A minibinder against a Mucorales YCII-related domain-containing protein

The starting design is a 66-residue minibinder whose two helices lie against a mostly helical site on a YCII-related domain-containing protein from Mucorales.

Target sequence: MNALRSIQLLNRYQSRVYSTQGKNLFLVIVHDYKDKDALQRRLNAREKHLERAKQSLHSGVIQSGGPLLDSHEGGKMVGSALVVQASSEAEVHQLIKDDPYIEGKVWEKWEIYPYKLALKADKA

Starting design: QALSPEEKESLKEFRQAYRAAEAKFKALVEERQKEQGRPLSADELASMYTRYWTKWESEYFERQQQ

This is the structural model for those sequences.
Amino acid sequence: MNALRSIQLLNRYQSRVYSTQGKNLFLVIVHDYKDKDALQRRLNAREKHLERAKQSLHSGVIQSGGPLLDSHEGGKMVGSALVVQASSEAEVHQLIKDDPYIEGKVWEKWEIYPYKLALKADKA
Amino acid sequence: QALSPEEKESLKEFRQAYRAAEAKFKALVEERQKEQGRPLSADELASMYTRYWTKWESEYFERQQQ
């Protein structure tokens, strides 16, 4: 193993041990099931999903989120976008798998991207 | 982890607000069906669902920020 690999392995180890304050952001793109019954399943699971989202916003696990739409004008929900704070990608996968929308068969699949918030607009 | 008294009260308030919103949504769907004299199509319901719940969700969680 060359010196670069040794440094990379050490940095990964130290990051795992000391990452409780240095949690990273991940952009998560979630895709809904598209069958005719998906909307009813979303309605059925929505209360518990939003209850969990409220707790996650309070704890900082979710930094921001909302539904993806297929159009702004008369559009329909087709998924979700979330900015998640977690120690690792594996932790993000587990956070998603525990969501009421997984058990309720609302969310079908998802993509996770390491992310940094470099620019943020001022709010009115 | 056990919820604090503040967290328990906050969840109770959320459930009350959510269930009121759900009842209102169902009533709006029924009113629309009466006005048009037929059941909503799947597309009409999905559009109405999306518009209602994105608005409610945005307003509810905006009020939760200090």

Binder helix 1 runs along the target helix carrying Arg46, Glu47, Leu50, Glu51 and Lys54. Helix 2 shares that surface and also reaches target Leu39, Leu43 and the loop around Met77. All structures and binding outcomes here come from computation, and none has been measured. Each design is built from, and compared with, the best one so far, called the working design.

Design 1. F14H replaces binder Phe14, which packs against target Leu50, Glu51 and Lys54. In silico, the substitution should greatly lower affinity. No reliable pose emerges, so the histidine's contacts are unknown. Its smaller, more polar ring is probably a poor cover for Leu50 and the aliphatic stems of the charged residues.

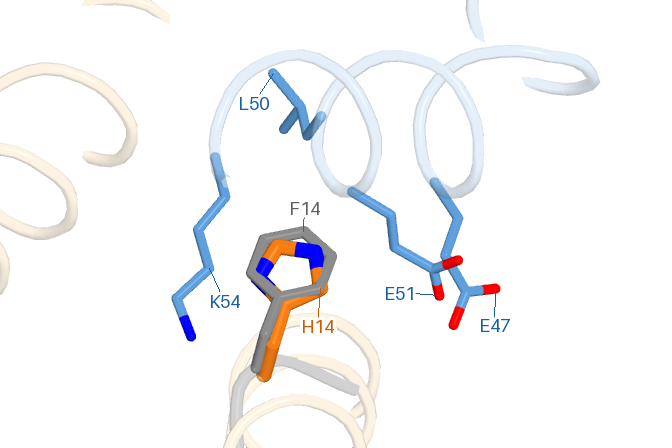
F14H beside target Glu47, Leu50, Glu51 and Lys54, with the old side chain gray, the new one orange and target residues blue. Throughout, dashed lines are the polar contacts of just the one model drawn; the text goes by what most predictions agree on, which may be fewer bonds.

Design 2. L11M changes binder Leu11, which rests on target Glu51 and Gln55. The result is predicted to be a better binder, and it becomes the working design. Met11 keeps both contacts and adds target Lys54, while binder Tyr49 gains a hydrogen bond to target Arg46. The longer, flexible side chain probably follows this surface more closely than branched leucine.

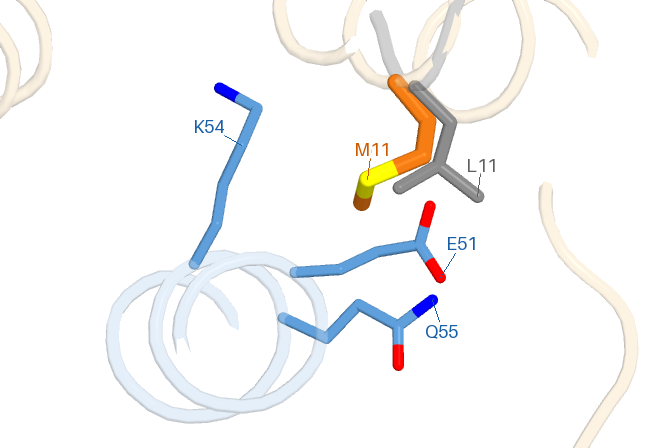
L11M with target Glu51, Lys54 and Gln55.

Design 3. M11Y and Y60W replace binder Met11, lying on target Glu51, Lys54 and Gln55, and binder Tyr60, which here only grazes Lys54. Computed binding is far weaker than that of the working design. Tyr11 hydrogen-bonds to Gln55 but loses Lys54, Trp60 adds no contact, and binder Arg19 stops packing on target Glu47. Added bulk may shift the binder, though either substitution could be responsible.

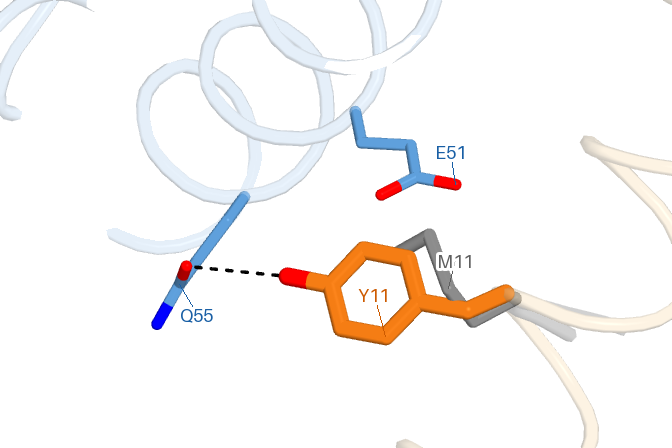
M11Y with target Glu51 and Gln55, the previous binder overlaid on the new pose.

Design 4. F14D puts a carboxylate where binder Phe14 covers target Leu50, Glu51 and Lys54. In the model, affinity falls sharply. Asp14 forms a salt bridge with Lys54 but leaves Leo50's neighborhood unpacked by this position, and binder Met11 loses target Lys54 and Gln55. An ion pair apparently cannot replace the ring's nonpolar surface.

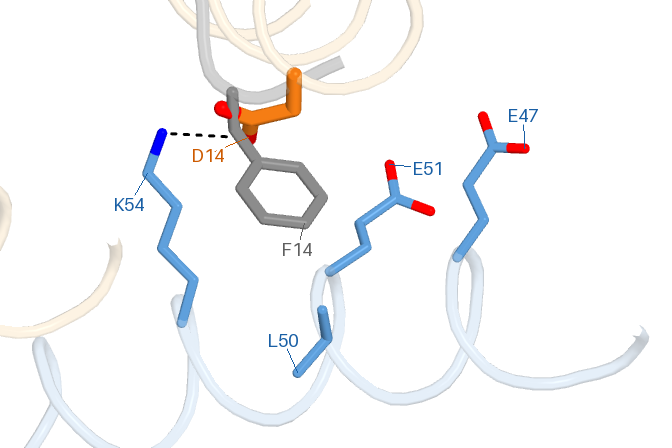
F14D with target Glu47, Leu50, Glu51 and Lys54.

Design 5. W53M replaces binder Trp53, which packs on target Arg46. Relative to the working design, this is predicted to be a poorer binder. Met53 makes only marginal contact with Arg46. A broad indole ring is a good partner for arginine, and a thin methionine chain probably offers too little surface.

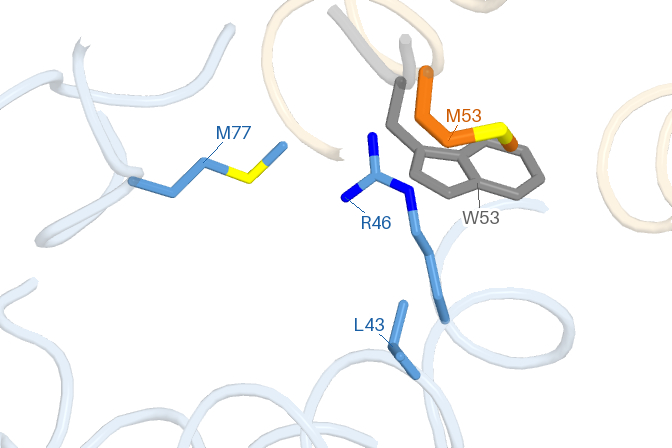
W53M with target Leu43, Arg46 and Met77.

Design 6. E7N and R19Y alter binder Glu7, which brushes target His58, and binder Arg19, which packs and forms a salt bridge with target Glu47. Modelled binding is weaker than that of the working design. Asn7 remains marginal, and Tyr19 keeps the packing without the charge pairing. The lost salt bridge is the likelier cause, although neither substitution is isolated.

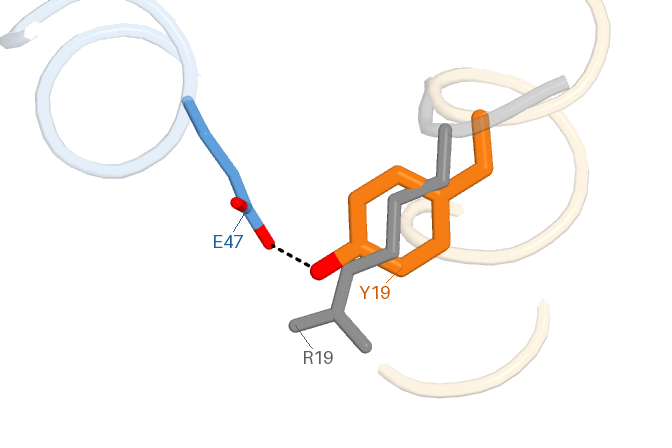
R19Y with target Glu47.

Design 7. F61I changes binder Phe61, which sits against target Lys54 and Leu57. In silico, affinity should drop steeply. Ile61 holds no consistent contact with the target. The shorter, branched side chain probably cannot reach the patch that the phenyl ring covers.

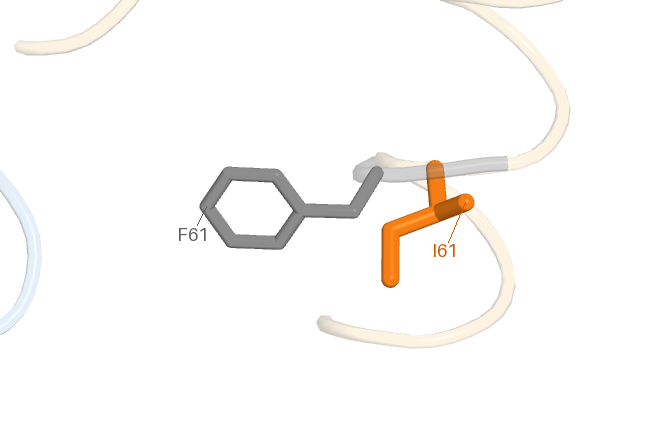
F61I, with the previous binder overlaid on the new pose and no target residue drawn.

Design 8. K8Q and E57D change binder Lys8, which has no stable target contact, and binder Glu57, which pairs with target Arg46 and packs on Leu50. Together they give a better predicted binder and the new working design. Gln8 stays off the target, while Asp57 keeps the salt bridge and gives up Leu50. Binder Leu3 gains target Gln55, and binder Thr50 trades target Lys76 for Leu69 and a hydrogen bond to the Gly75 backbone. The shorter acid may let the binder settle differently, but the credit belongs to the pair.

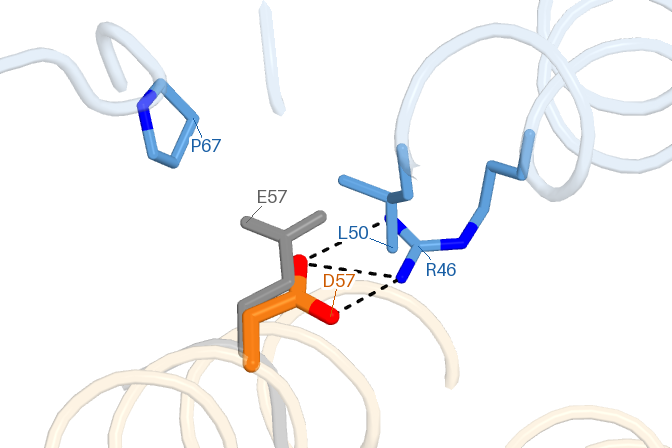
E57D with target Arg46, Leu50 and Pro67.

Design 9. L45A trims binder Leu45, which packs on target Leu39. Predicted binding is about on par with the working design, which keeps its leucine. Ala45 scarcely reaches Leu39, suggesting that this contact contributes little.

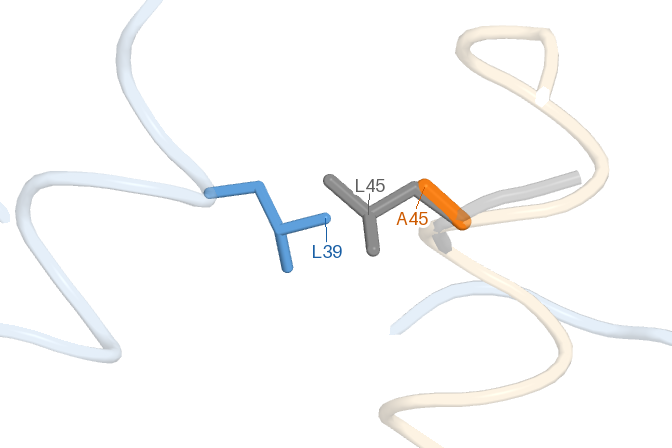
L45A with target Leu39.

Design 10. F25Y adds a hydroxyl to binder Phe25, which only just reaches target Leu43. In silico, this should raise affinity, and it is carried forward. Tyr25 packs on Leu43, and binder Thr50 moves from target Leu69 and Gly75 back onto Lys76 and Met77. Fuller coverage of Leu43 is a plausible reason, since no hydrogen bond from the hydroxyl to the target appears.

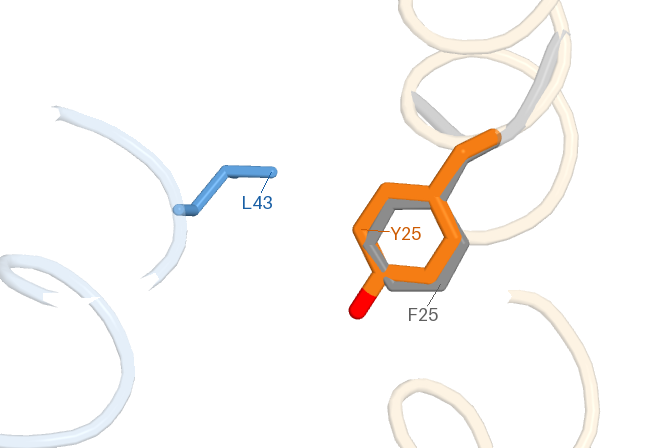
F25Y with target Leu43, the previous binder overlaid on the new pose.

Design 11. F14K puts a positive charge in place of binder Phe14, on target Leu50, Glu51 and Lys54. The model makes this a much poorer binder than the working design. Lys14 merely skims Lys54 and forms no salt bridge with Glu51, while binder Leu3 and Glu7 lose target Gln55 and His58. As with histidine and aspartate, the loss of a large hydrophobic ring is the likely cause.

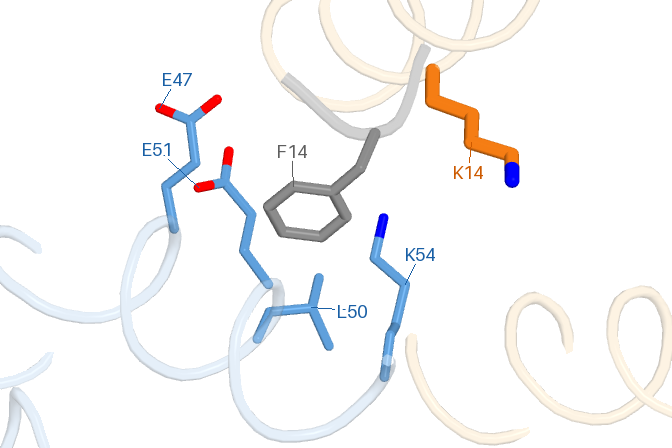
F14K with target Glu47, Leu50, Glu51 and Lys54.

Design 12. E7L replaces binder Glu7, which in the working design packs on target His58 and hydrogen-bonds to it. Computed binding is roughly unchanged, and Glu7 stays. Leu7 keeps only the packing, and binder Tyr18 and Tyr49 each lose an interaction with target Arg46. The hydrogen bond to His58 appears dispensable.

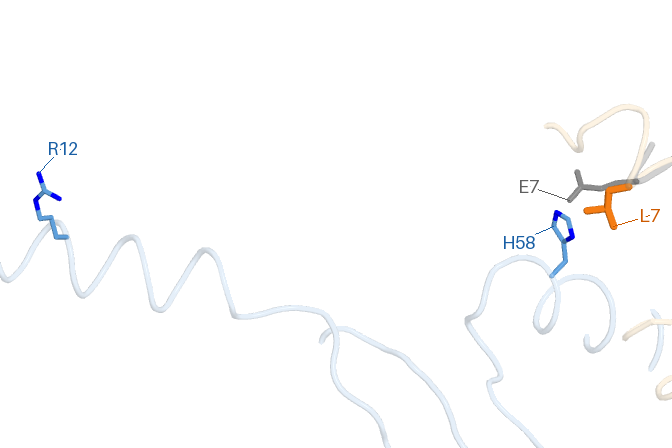
E7L with target Arg12 and His58.

Design 13. L45A and T54L alter two binder residues now at the fringe, Leu45 near target Leu39 and Thr54 near target Pro67 and Met77. In silico, the pair should leave affinity about the same, and it is not kept. Ala45 stays marginal, while Leu54 packs on target Pro67 and Leu69. The contacts do not explain why this added packing brings no net gain.

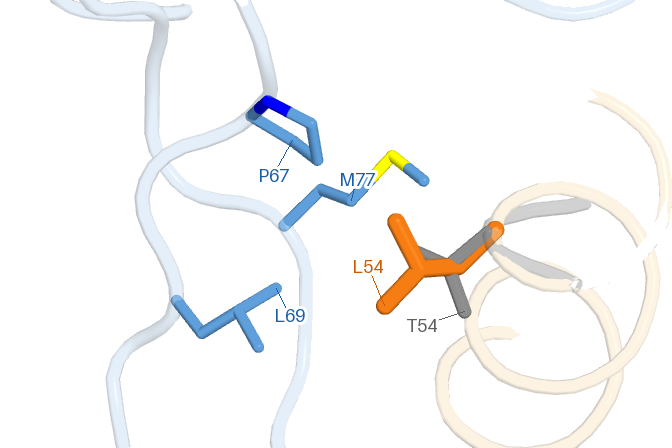
T54L with target Pro67, Leu69 and Met77.

Design 14. S4N changes binder Ser4, a loop residue with no lasting target contact. The predicted result is an essentially equivalent binder, so the working design stands. Asn4 also stays clear of the target, which probably explains the indifference.

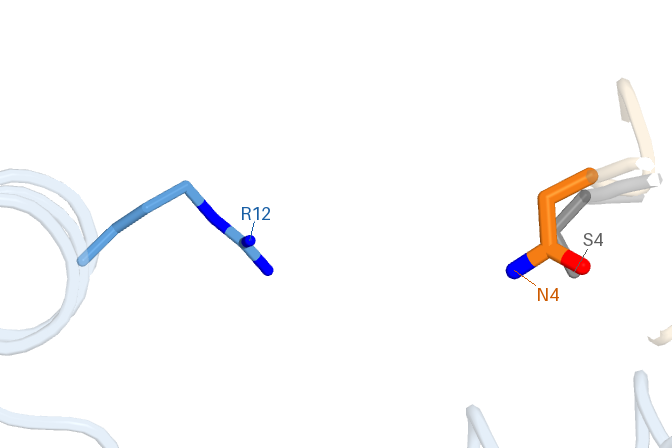
S4N with target Arg12.

Design 15. E22Q and Y60H replace binder Glu22, which lies near the like charge of target Glu47, and binder Tyr60, which hydrogen-bonds to target Lys54. Modelled binding is weaker than that of the working design. Gln22 removes the charge and packs on target Leu43, but His60 loses steady contact with the target. The lost hydrogen bond may outweigh any relief of repulsion, though the two effects cannot be separated.

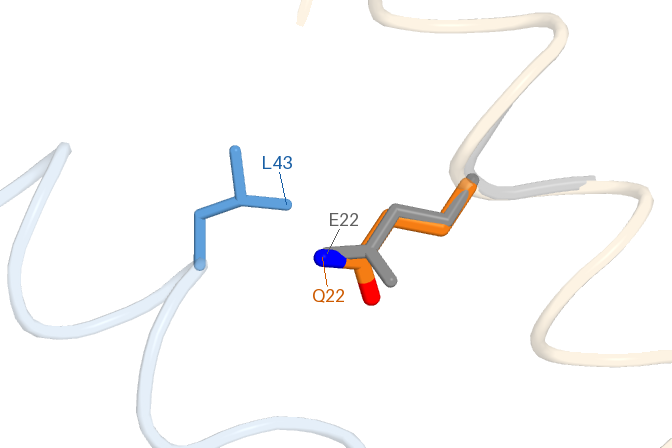
E22Q with target Leu43.

Design 16. W53M is applied to the current working design, where binder Trp53 packs on target Leu43 as well as Arg46. In silico, it should lower affinity by a wide margin. Met53 packs on Arg46 and makes a backbone hydrogen bond to it, but loses Leu43. Binder Tyr25 also leaves Leu43, and binder Tyr18 loses its hydrogen bond to Arg46. The penalty may exceed that in design 5 because the indole now supports more of the interface.

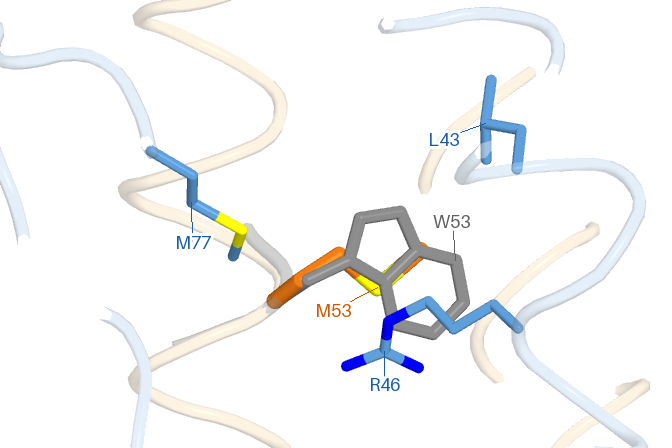
W53M with target Leu43, Arg46 and Met77.

The best design overall is design 10, carrying K8Q, L11M, F25Y and E57D. It is predicted to bind far better than the start, with a confidently modelled interface.

Final design: QALSPEEQESMKEFRQAYRAAEAKYKALVEERQKEQGRPLSADELASMYTRYWTKWDSEYFERQQQ

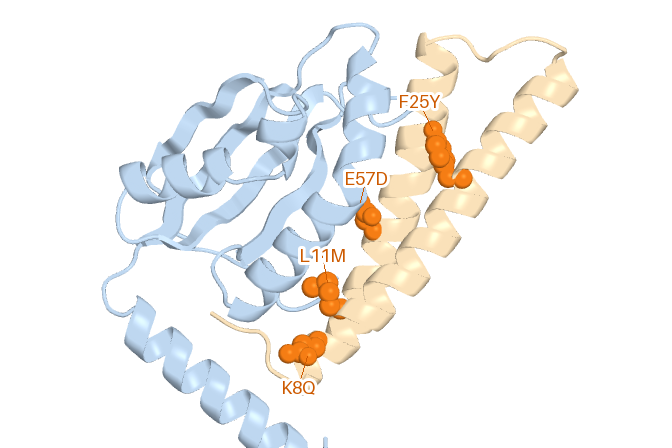
The final complex, with the target pale blue, the binder pale orange and side chains that differ from the start as orange spheres.

The predictions favor a binder that lays aromatic rings over this target's leucines and the stems of its long charged side chains. Binder Phe14 covers target Leu50, Glu51 and Lys54, Phe61 covers Lys54 and Leu57, and Trp53 covers Leu43 and Arg46. Methionine is preferred to leucine at binder position 11, and tyrosine to phenylalanine at 25. Binder Tyr18 and Tyr49 pack broadly around target Arg46, though neither was varied.

Around this core, the favored design matches charges, with binder Asp57 on target Arg46 and binder Arg15 and Arg19 on target Glu51 and Glu47. Binder Tyr60 hydrogen-bonds to target Lys54. The support for Arg19, Asp57 and Tyr60 comes only from paired substitutions, and Arg15 is untested. Binder positions 4, 7, 45 and 54 look tolerant. The predictions argue most clearly against polar or charged residues at binder position 14, even ones that form a salt bridge, and against smaller side chains at 53 and 61.